The target is a DUF2236 domain-containing protein from Actinomycetota, and the sequence used here may cover just one domain of it.

Target sequence: MEHVATAHELTHATIRPWRDPVVDGRGHDPRSVYAERYWLSVIGPTATLIMRRFADEFDHAPDGFVIDLAHTATTMGLSYTKGQHSPFGKALHRCVMFGLAQPTPDGFTVRRILPNVAQRHLSRLPDDVQQSHYDWARRTIRLDRRQIEQQLIRLGVTPGAAARASEAAALAL

Starting binder, a 78-residue minibinder with three helices: SRNERVERGLSAIAEALIEAMAEDRSPAEERRQRVQSAINLLQNVFLALVQNVSPEARRKFQRMFDDAEARLRRIADR

The predicted pose of the binder on its target:
Amino acid sequence: MEHVATAHELTHATIRPWRDPVVDGRGHDPRSVYAERYWLSVIGPTATLIMRRFADEFDHAPDGFVIDLAHTATTMGLSYTKGQHSPFGKALHRCVMFGLAQPTPDGFTVRRILPNVAQRHLSRLPDDVQQSHYDWARRTIRLDRRQIEQQLIRLGVTPGAAARASEAAALAL
Amino acid sequence: SRNERVERGLSAIAEALIEAMAEDRSPAEERRQRVQSAINLLQNVFLALVQNVSPEARRKFQRMFDDAEARLRRIADR
Repeated sequence: MEHVATAHELTHATIRPWRDPVVDGRGHDPRSVYAERYWLSVIGPTATLIMRRFADEFDHAPDGFVIDLAHTATTMGLSYTKGQHSPFGKALHRCVMFGLAQPTPDGFTVRRILPNVAQRHLSRLPDDVQQSHYDWARRTIRLDRRQIEQQLIRLGVTPGAAARASEAAALAL
Repeated sequence: SRNERVERGLSAIAEALIEAMAEDRSPAEERRQRVQSAINLLQNVFLALVQNVSPEARRKFQRMFDDAEARLRRIADR
């Protein structure tokens, strides 16, 4: 077997923080109203609860922690009799599918702070929820040219290109 | 016009990010994380730029954003 993990193979997972400078400074706590209003509708209640529980644990162990998978599932009222195919395991996979976690050989790296819900996922929600998200963005998102330029440089855009692109964006702000 | 400025601004940010990610020679896992950060930045820029445009214009800019995201994800998957 060349797979890192198979059904029922792992009993414990190491959960490490996924550090993302863009998201960590501007994103959402999994326990926030934003997560409840927008992420819940996308990833479902189980995955949302998992992210909230991991946020709680990160408060005490900011560099990471180990969970007993079956025990953790039980504390959330879920079975783990089918390992990764159990409700808890499927919800962890959903966190991976939606960019909130990445698998590692011994567990996952997991976002402590959530990004905005991706536009492609928002577009599948009812119109009133989509409008609510734009209204939230109008009240909340403030970007200026310098912030955009600095983030572009951090991501590897050359200083000249970052200056030109941020200037173009600023003319529309 | 405002729509022309939004279009140019969104395109400029998207193309700068796509070019930088295409030139990234980091290991695959590191590259995937940087691409995701780029997508997150582009989304914040998109949301800021479309605050005062019509719903019709917003759908156009949404499609531009979706196209740029798809291009970035293909880079991450190479």

The site on the target has a largely hydrophobic stretch that includes Ile148, Leu152, Leu155, Val157, Ala172 and Leu173, and more polar regions around Asp20 and from Asn116 to Arg120. At the outset, the binder's first helix lies along the hydrophobic stretch, its second touches both kinds of surface, and its third reaches target Gln119 and Arg120.

All the structures and binding outcomes here are computed, and none has been measured. Each trial makes one mutation in the parent sequence, meaning the best design up to that point.

## Trial 1: position 46

Will F46M, in the second helix, let the binder engage the target more strongly? Yes, the prediction is for stronger binding. Binder Phe46 rests against target Gln119, and methionine does the same. Nearby, binder Gln43 trades its contacts with target Gln119 for one with Ala118, while binder Leu47 leaves target Tyr134 and meets Asn116. A flexible chain in place of a rigid ring may let these neighbours settle better. F46M joins the parent sequence.

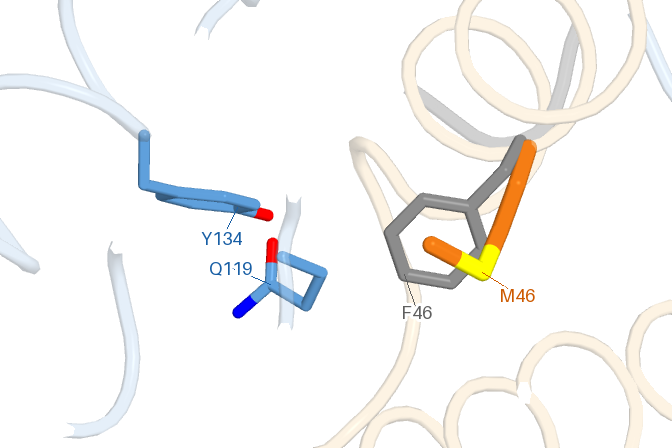
F46M beside target Gln119 and Tyr134, with the old side chain in gray, the new one in orange and target residues in blue. Each close-up shows one of several predicted models, with close polar atoms joined by dashes; some don't hold up in repeat predictions, and the text doesn't count them.

## Trial 2: position 17

Is the L17F variant a stronger or weaker binder than the parent sequence? It is predicted to be weaker. Leu17, in the binder's first helix, nestles against target Leu152 and Leu155. Phenylalanine keeps both and reaches Val157, but binder Ser37 loses touch with target Val22, and binder Leu41 with target Leu155. The larger ring seems to make room for itself at the second helix's expense.

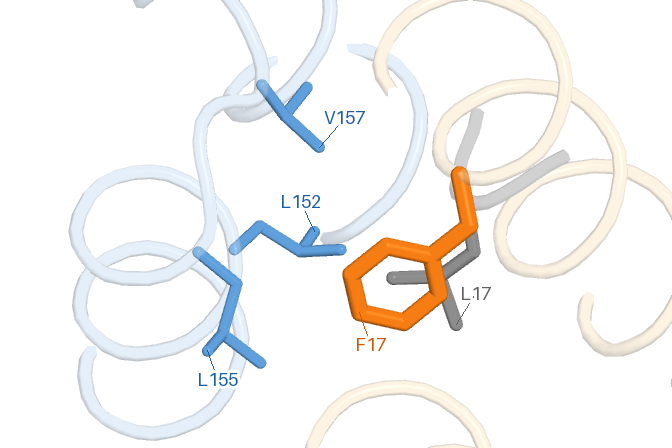
L17F with target Leu152, Leu155 and Val157.

## Trial 3: position 49

Does L49P reduce the binder's affinity for the target? Yes, the computed affinity falls sharply. Binder Leu49, late in the second helix, covers target Ala172 and Leu173, whereas proline finds no lasting partner. Binder Val45 also parts from target Ile148. Proline lacks the backbone NH that a helix uses for hydrogen bonding, so it probably distorts the helix as well as removing a hydrophobic contact.

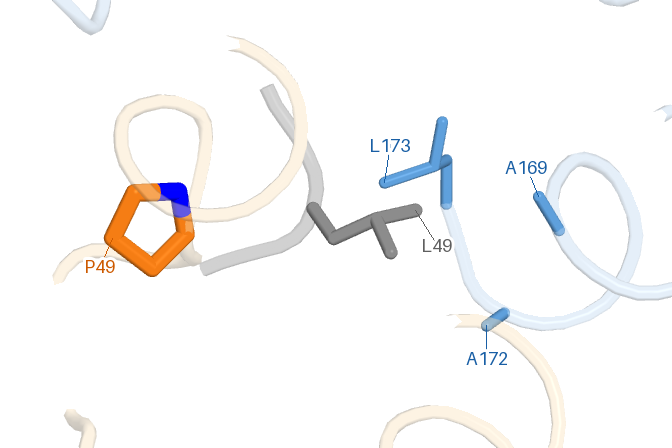
L49P near target Ala169, Ala172 and Leu173.

## Trial 4: position 48

Is A48I a help, a hindrance, or neither for binding? A hindrance, according to the prediction. Ala48, in the binder's second helix, only grazes target Ile141, Leu143 and Leu173, and isoleucine makes full contact with all three. Yet binder Ser37 separates from target Leu155, and binder Gln51 from target Arg138. What looks like an empty hydrophobic pocket may be too shallow for the added bulk.

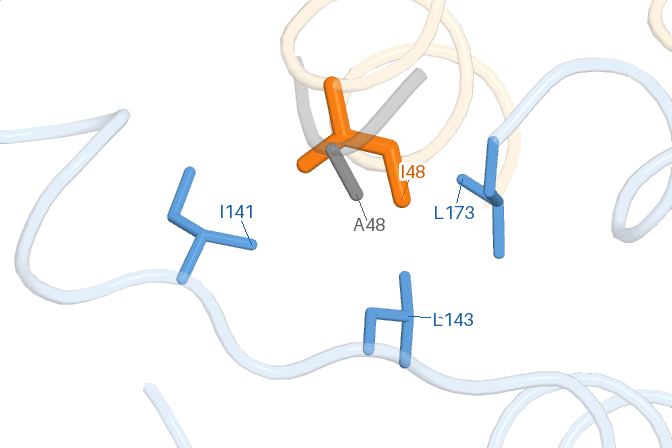
A48I among target Ile141, Leu143 and Leu173.

## Trial 5: position 20

Will A20V give the binder a firmer hold on the target? No, the modelled hold is about the same. Binder Ala20, in the first helix, touches target Val157, and valine extends that contact to Gly156. Meanwhile, binder Ala16 slips off target Val157 and binder Leu17 off target Leu155. The gains and losses plausibly cancel, and the parent sequence keeps its alanine.

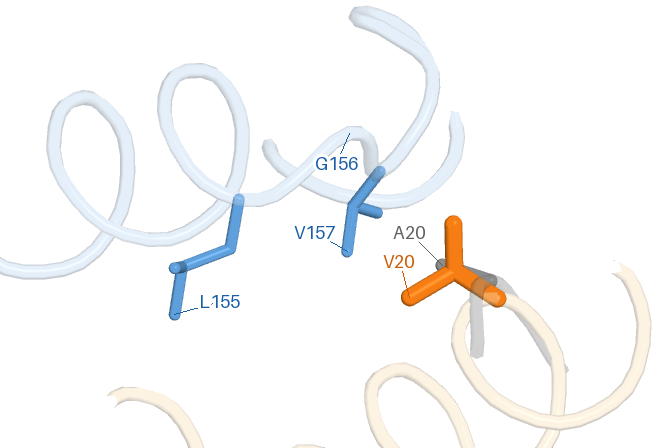
A20V next to target Leu155, Gly156 and Val157.

## Trial 6: position 69

Does E69I make a stronger or weaker binder than the parent sequence? A far weaker one is predicted. Glu69, in the binder's third helix, forms a salt bridge with target Arg120, while the uncharged isoleucine has no consistent contact with the target. Binder Met46 also comes away from target Gln119. The lost charge pair is one possible cause, but isoleucine branches close to the backbone and may also sit awkwardly in this helix.

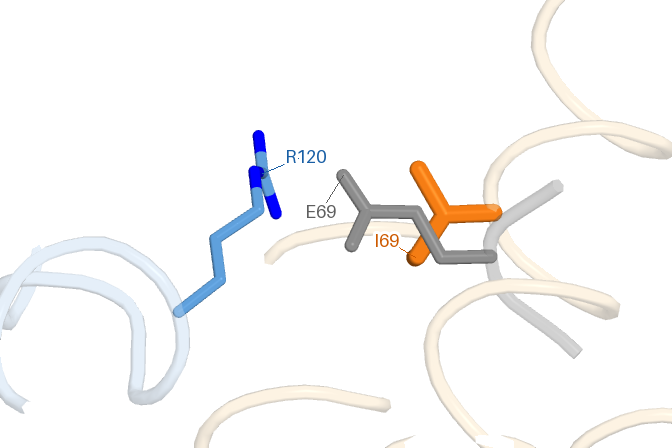
E69I with target Arg120.

## Trial 7: position 34

Does R34K lower the binder's affinity? No, predicted affinity stays about where it is. Arg34, in the binder's second helix, leans on target Leu155, which lysine only brushes. Farther along, binder Asn52 gains a hydrogen bond to target Arg138. The swap preserves a long, positively charged side chain, which may be why it matters so little. It is not carried forward.

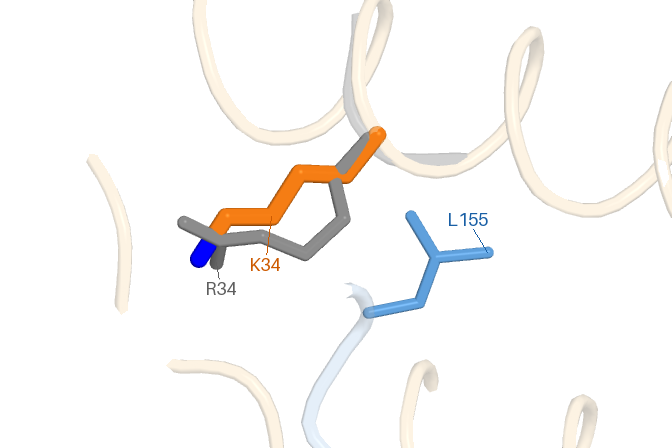
R34K beside target Leu155.

## Trial 8: position 69

What is the verdict on E69W: a help, a hindrance, or neither? Neither, really, for computed binding. Tryptophan gives up binder Glu69's salt bridge and merely skims target Arg120. Since this variant copes without the bridge, its loss alone cannot explain the large drop with isoleucine. Side-chain shape may be the difference, though the contacts do not settle it. Glu69 stays.

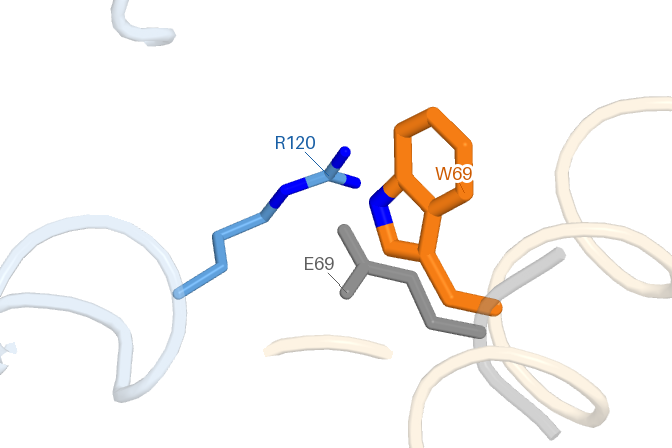
E69W with target Arg120.

## Trial 9: position 48

Will A48M let the binder engage the target more strongly? No, it is expected to bind less strongly. Where binder Ala48 hardly reaches the target, methionine presses on Ile141, Arg142, Leu143 and Leu173. Elsewhere, binder Ser37 loses target Leu155 and binder Leu41 loses target Val22. With a flexible side chain faring as a branched one does, size looks like the problem: filling this space may pry other parts of the interface apart.

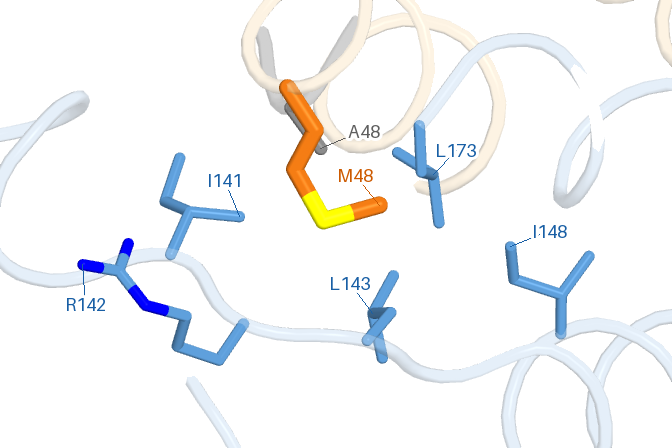
A48M among target Ile141, Arg142, Leu143, Ile148 and Leu173.

## Trial 10: position 5

Is the R5L variant stronger or weaker than the parent sequence? Neither, as its predicted binding is about on par. Arg5, early in the binder's first helix, lies against target Leu171 and Ala172 and donates a hydrogen bond to the Leu171 backbone. Leucine keeps the packing without the bond, which suggests the bond adds little. The parent sequence retains Arg5.

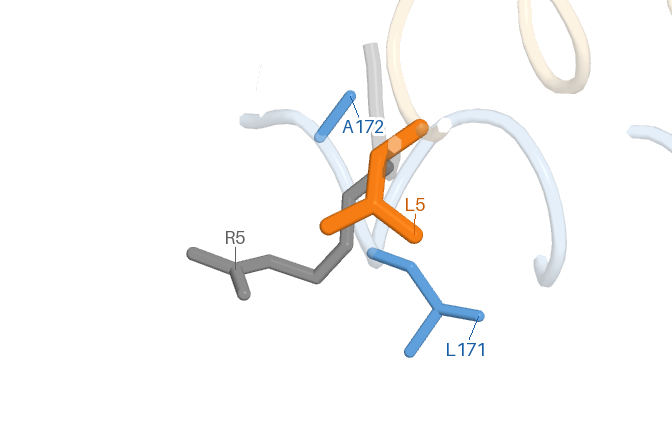
R5L alongside target Leu171 and Ala172.

## Trial 11: position 21

Does M21W cost the binder affinity? Yes, the modelled affinity drops. Binder Met21, in the first helix, sits against target Leu155. Tryptophan keeps that contact and adds a hydrogen bond to the same residue's backbone. However, binder Arg34 and Ser37 both lose target Leu155, and binder Ala16 loses target Val157. As at binder position 17, an aromatic ring appears to crowd a patch that several side chains share.

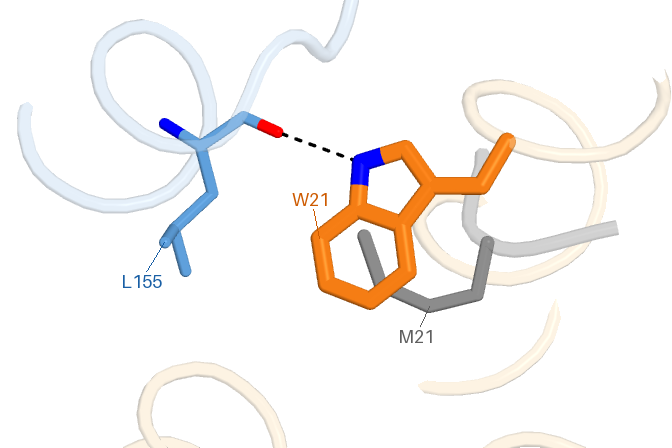
M21W beside target Leu155.

## Trial 12: position 58

Would you call R58Y a help, a hindrance, or neither? For predicted binding, it is a hindrance. At this position in the binder's third helix, arginine and tyrosine both contact target Tyr134. The changes lie elsewhere: binder Phe65 gains target Gln119, while binder Gln43 and Leu47 lose target Ala118 and Asn116, respectively. The stiff ring may shift the neighbouring helix, but its own contact offers no clear explanation.

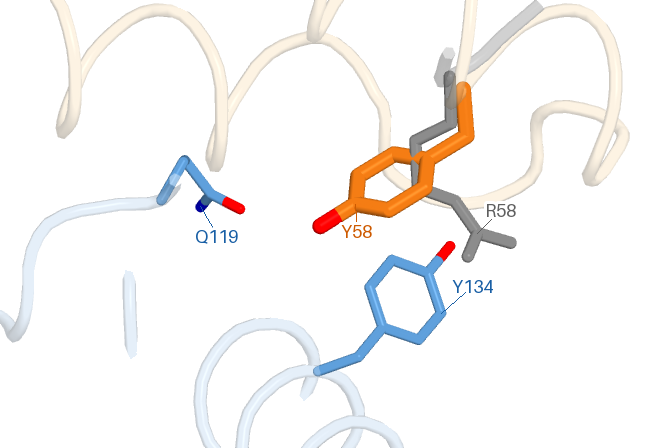
R58Y with target Gln119 and Tyr134.

## Trial 13: position 40

Will N40D strengthen the binder's grip? No, the computed grip is much weaker. Asn40, midway along the binder's second helix, rests on target Val23, whereas aspartate makes only glancing contact with target Val22 and Arg26. Binder Ser37 loses its hydrogen bond to target Asp20, and binder Gln36 leaves target Trp18. Asparagine and aspartate are nearly the same size, so charge is the likely cause, perhaps through repulsion from target Asp20.

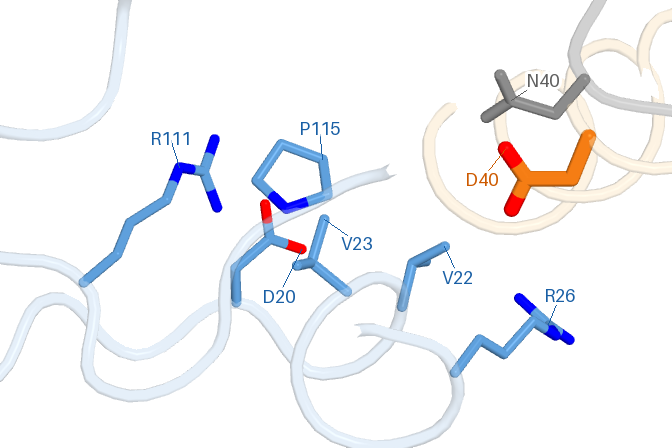
N40D near target Asp20, Val22, Val23 and Arg26.

## Trial 14: position 47

Is the L47Y variant a stronger or weaker binder than the parent sequence? Stronger, by the prediction. Leu47, in the binder's second helix, touches target Asn116 and His133. Tyrosine keeps both, adds target Gln119 and Ile141, and hydrogen bonds to the backbone of Val117 and Gln119. A ring tipped with a hydroxyl seems well suited to a spot that offers both packing surface and polar backbone groups. Although binder Met46 no longer touches target Gln119, it stays, and L47Y joins it in the parent sequence.

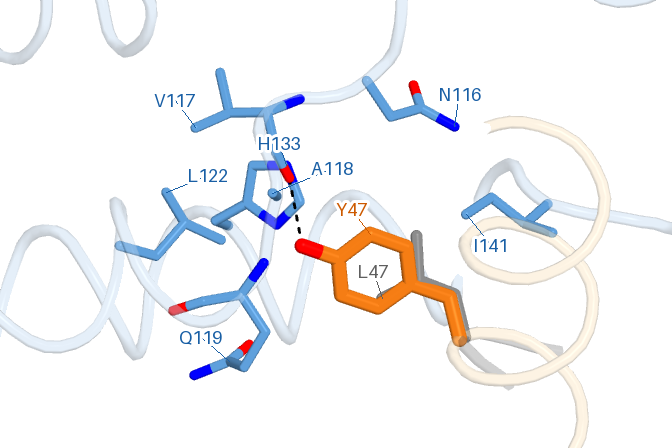
L47Y among target Asn116, Val117, Gln119, His133 and Ile141.

## Trial 15: position 41

Does L41P reduce the binder's affinity for the target? Yes, and the predicted loss is large. Binder Leu41, in the middle of the second helix, fits among target Val22, Gln151, Leu152 and Leu155. Proline retains only Val22 and Leu155, and binder Met21 and Arg34 also let go of target Leu155. The short ring probably underfills the pocket while straining the helix that supplies much of the interface.

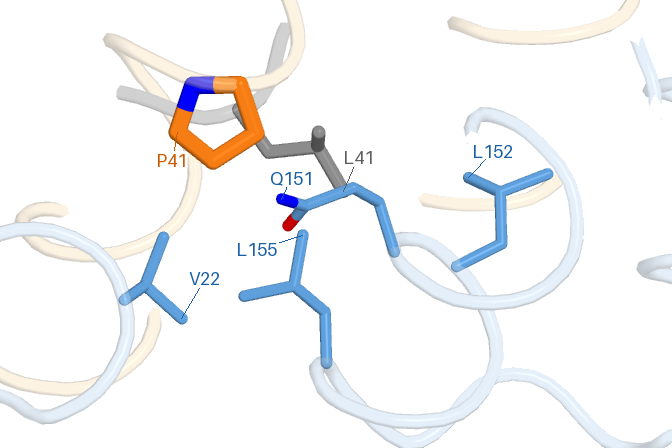
L41P with target Val22, Gln151, Leu152 and Leu155.

## Trial 16: position 41

Does L41F help binding, hinder it, or do neither? It is predicted to hinder it severely. Phenylalanine keeps binder Leu41's contacts with target Gln151, Leu152 and Leu155, but exchanges target Val22 for Ile148. Binder Val45 loses its own contact with that isoleucine, and binder Ser37 loses target Leu155. Taken with the proline result, this suggests that the pocket needs something close to leucine's shape, and that being hydrophobic is not enough.

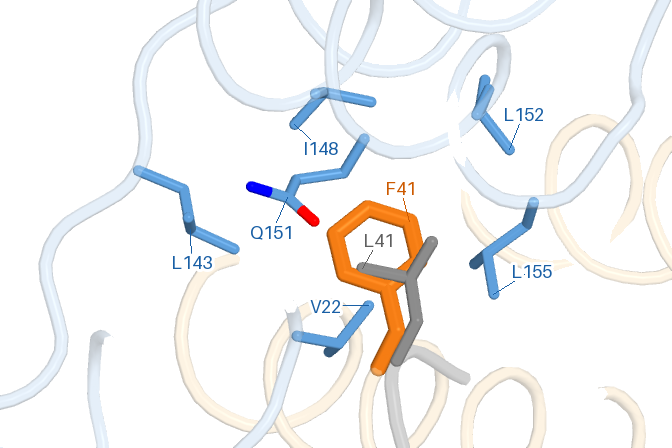
L41F among target Val22, Ile148, Gln151, Leu152 and Leu155.

## Trial 17: position 44

Will N44L let the binder engage the target more strongly? No, it is expected to bind about as strongly. Asn44, in the binder's second helix, hydrogen bonds to target Asn116. Leucine cannot make that bond and lies instead against target Arg26, Ile141 and Leu143. The new packing apparently makes up for the lost polar contact without bettering it, so Asn44 remains.

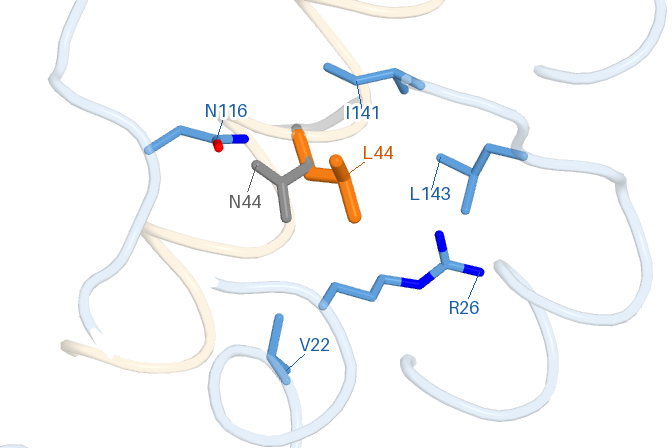
N44L near target Arg26, Asn116, Ile141 and Leu143.

## What the target wants

The best design carries F46M and L47Y, and is predicted to bind far better than the starting binder, with a confidently modelled interface.

Final sequence: SRNERVERGLSAIAEALIEAMAEDRSPAEERRQRVQSAINLLQNVMYALVQNVSPEARRKFQRMFDDAEARLRRIADR

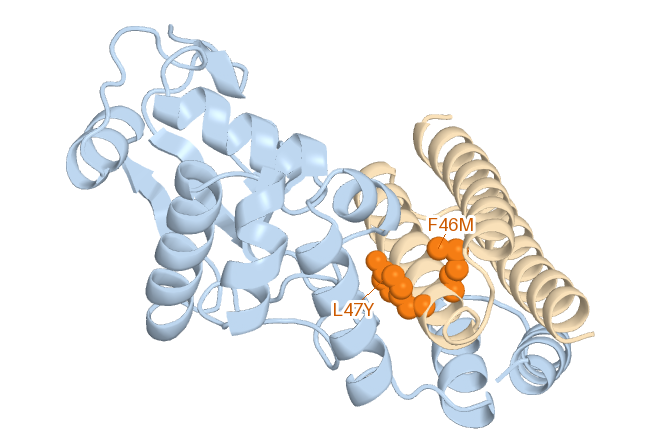
The whole final complex, with the target in pale blue, the binder in pale orange and the changed side chains, Met46 and Tyr47, as orange spheres.

The predictions favor a binder whose second helix carries the interface. It should have leucine at position 41 for the pocket by target Leu152 and Leu155, leucine at 49 for target Ala172 and Leu173, and neutral asparagine rather than aspartate at 40. Facing the target segment from Asn116 to Gln119, they favor a flexible methionine at binder position 46 and a tyrosine at 47 that both packs and bonds to the backbone. The first helix adds hydrophobic cover through binder Ile13, Leu17 and Met21.

Binder positions 5, 20, 34 and 44 each tolerate the one alternative tried, with no predicted gain, and position 69 accepts glutamate or tryptophan but not isoleucine. The predictions argue against proline in the second helix, the aromatic replacements tried at 17, 21, 41 and 58, and bulky side chains in place of Ala48. On this target's hydrophobic surface, they favor modestly sized side chains that leave their neighbours' contacts intact.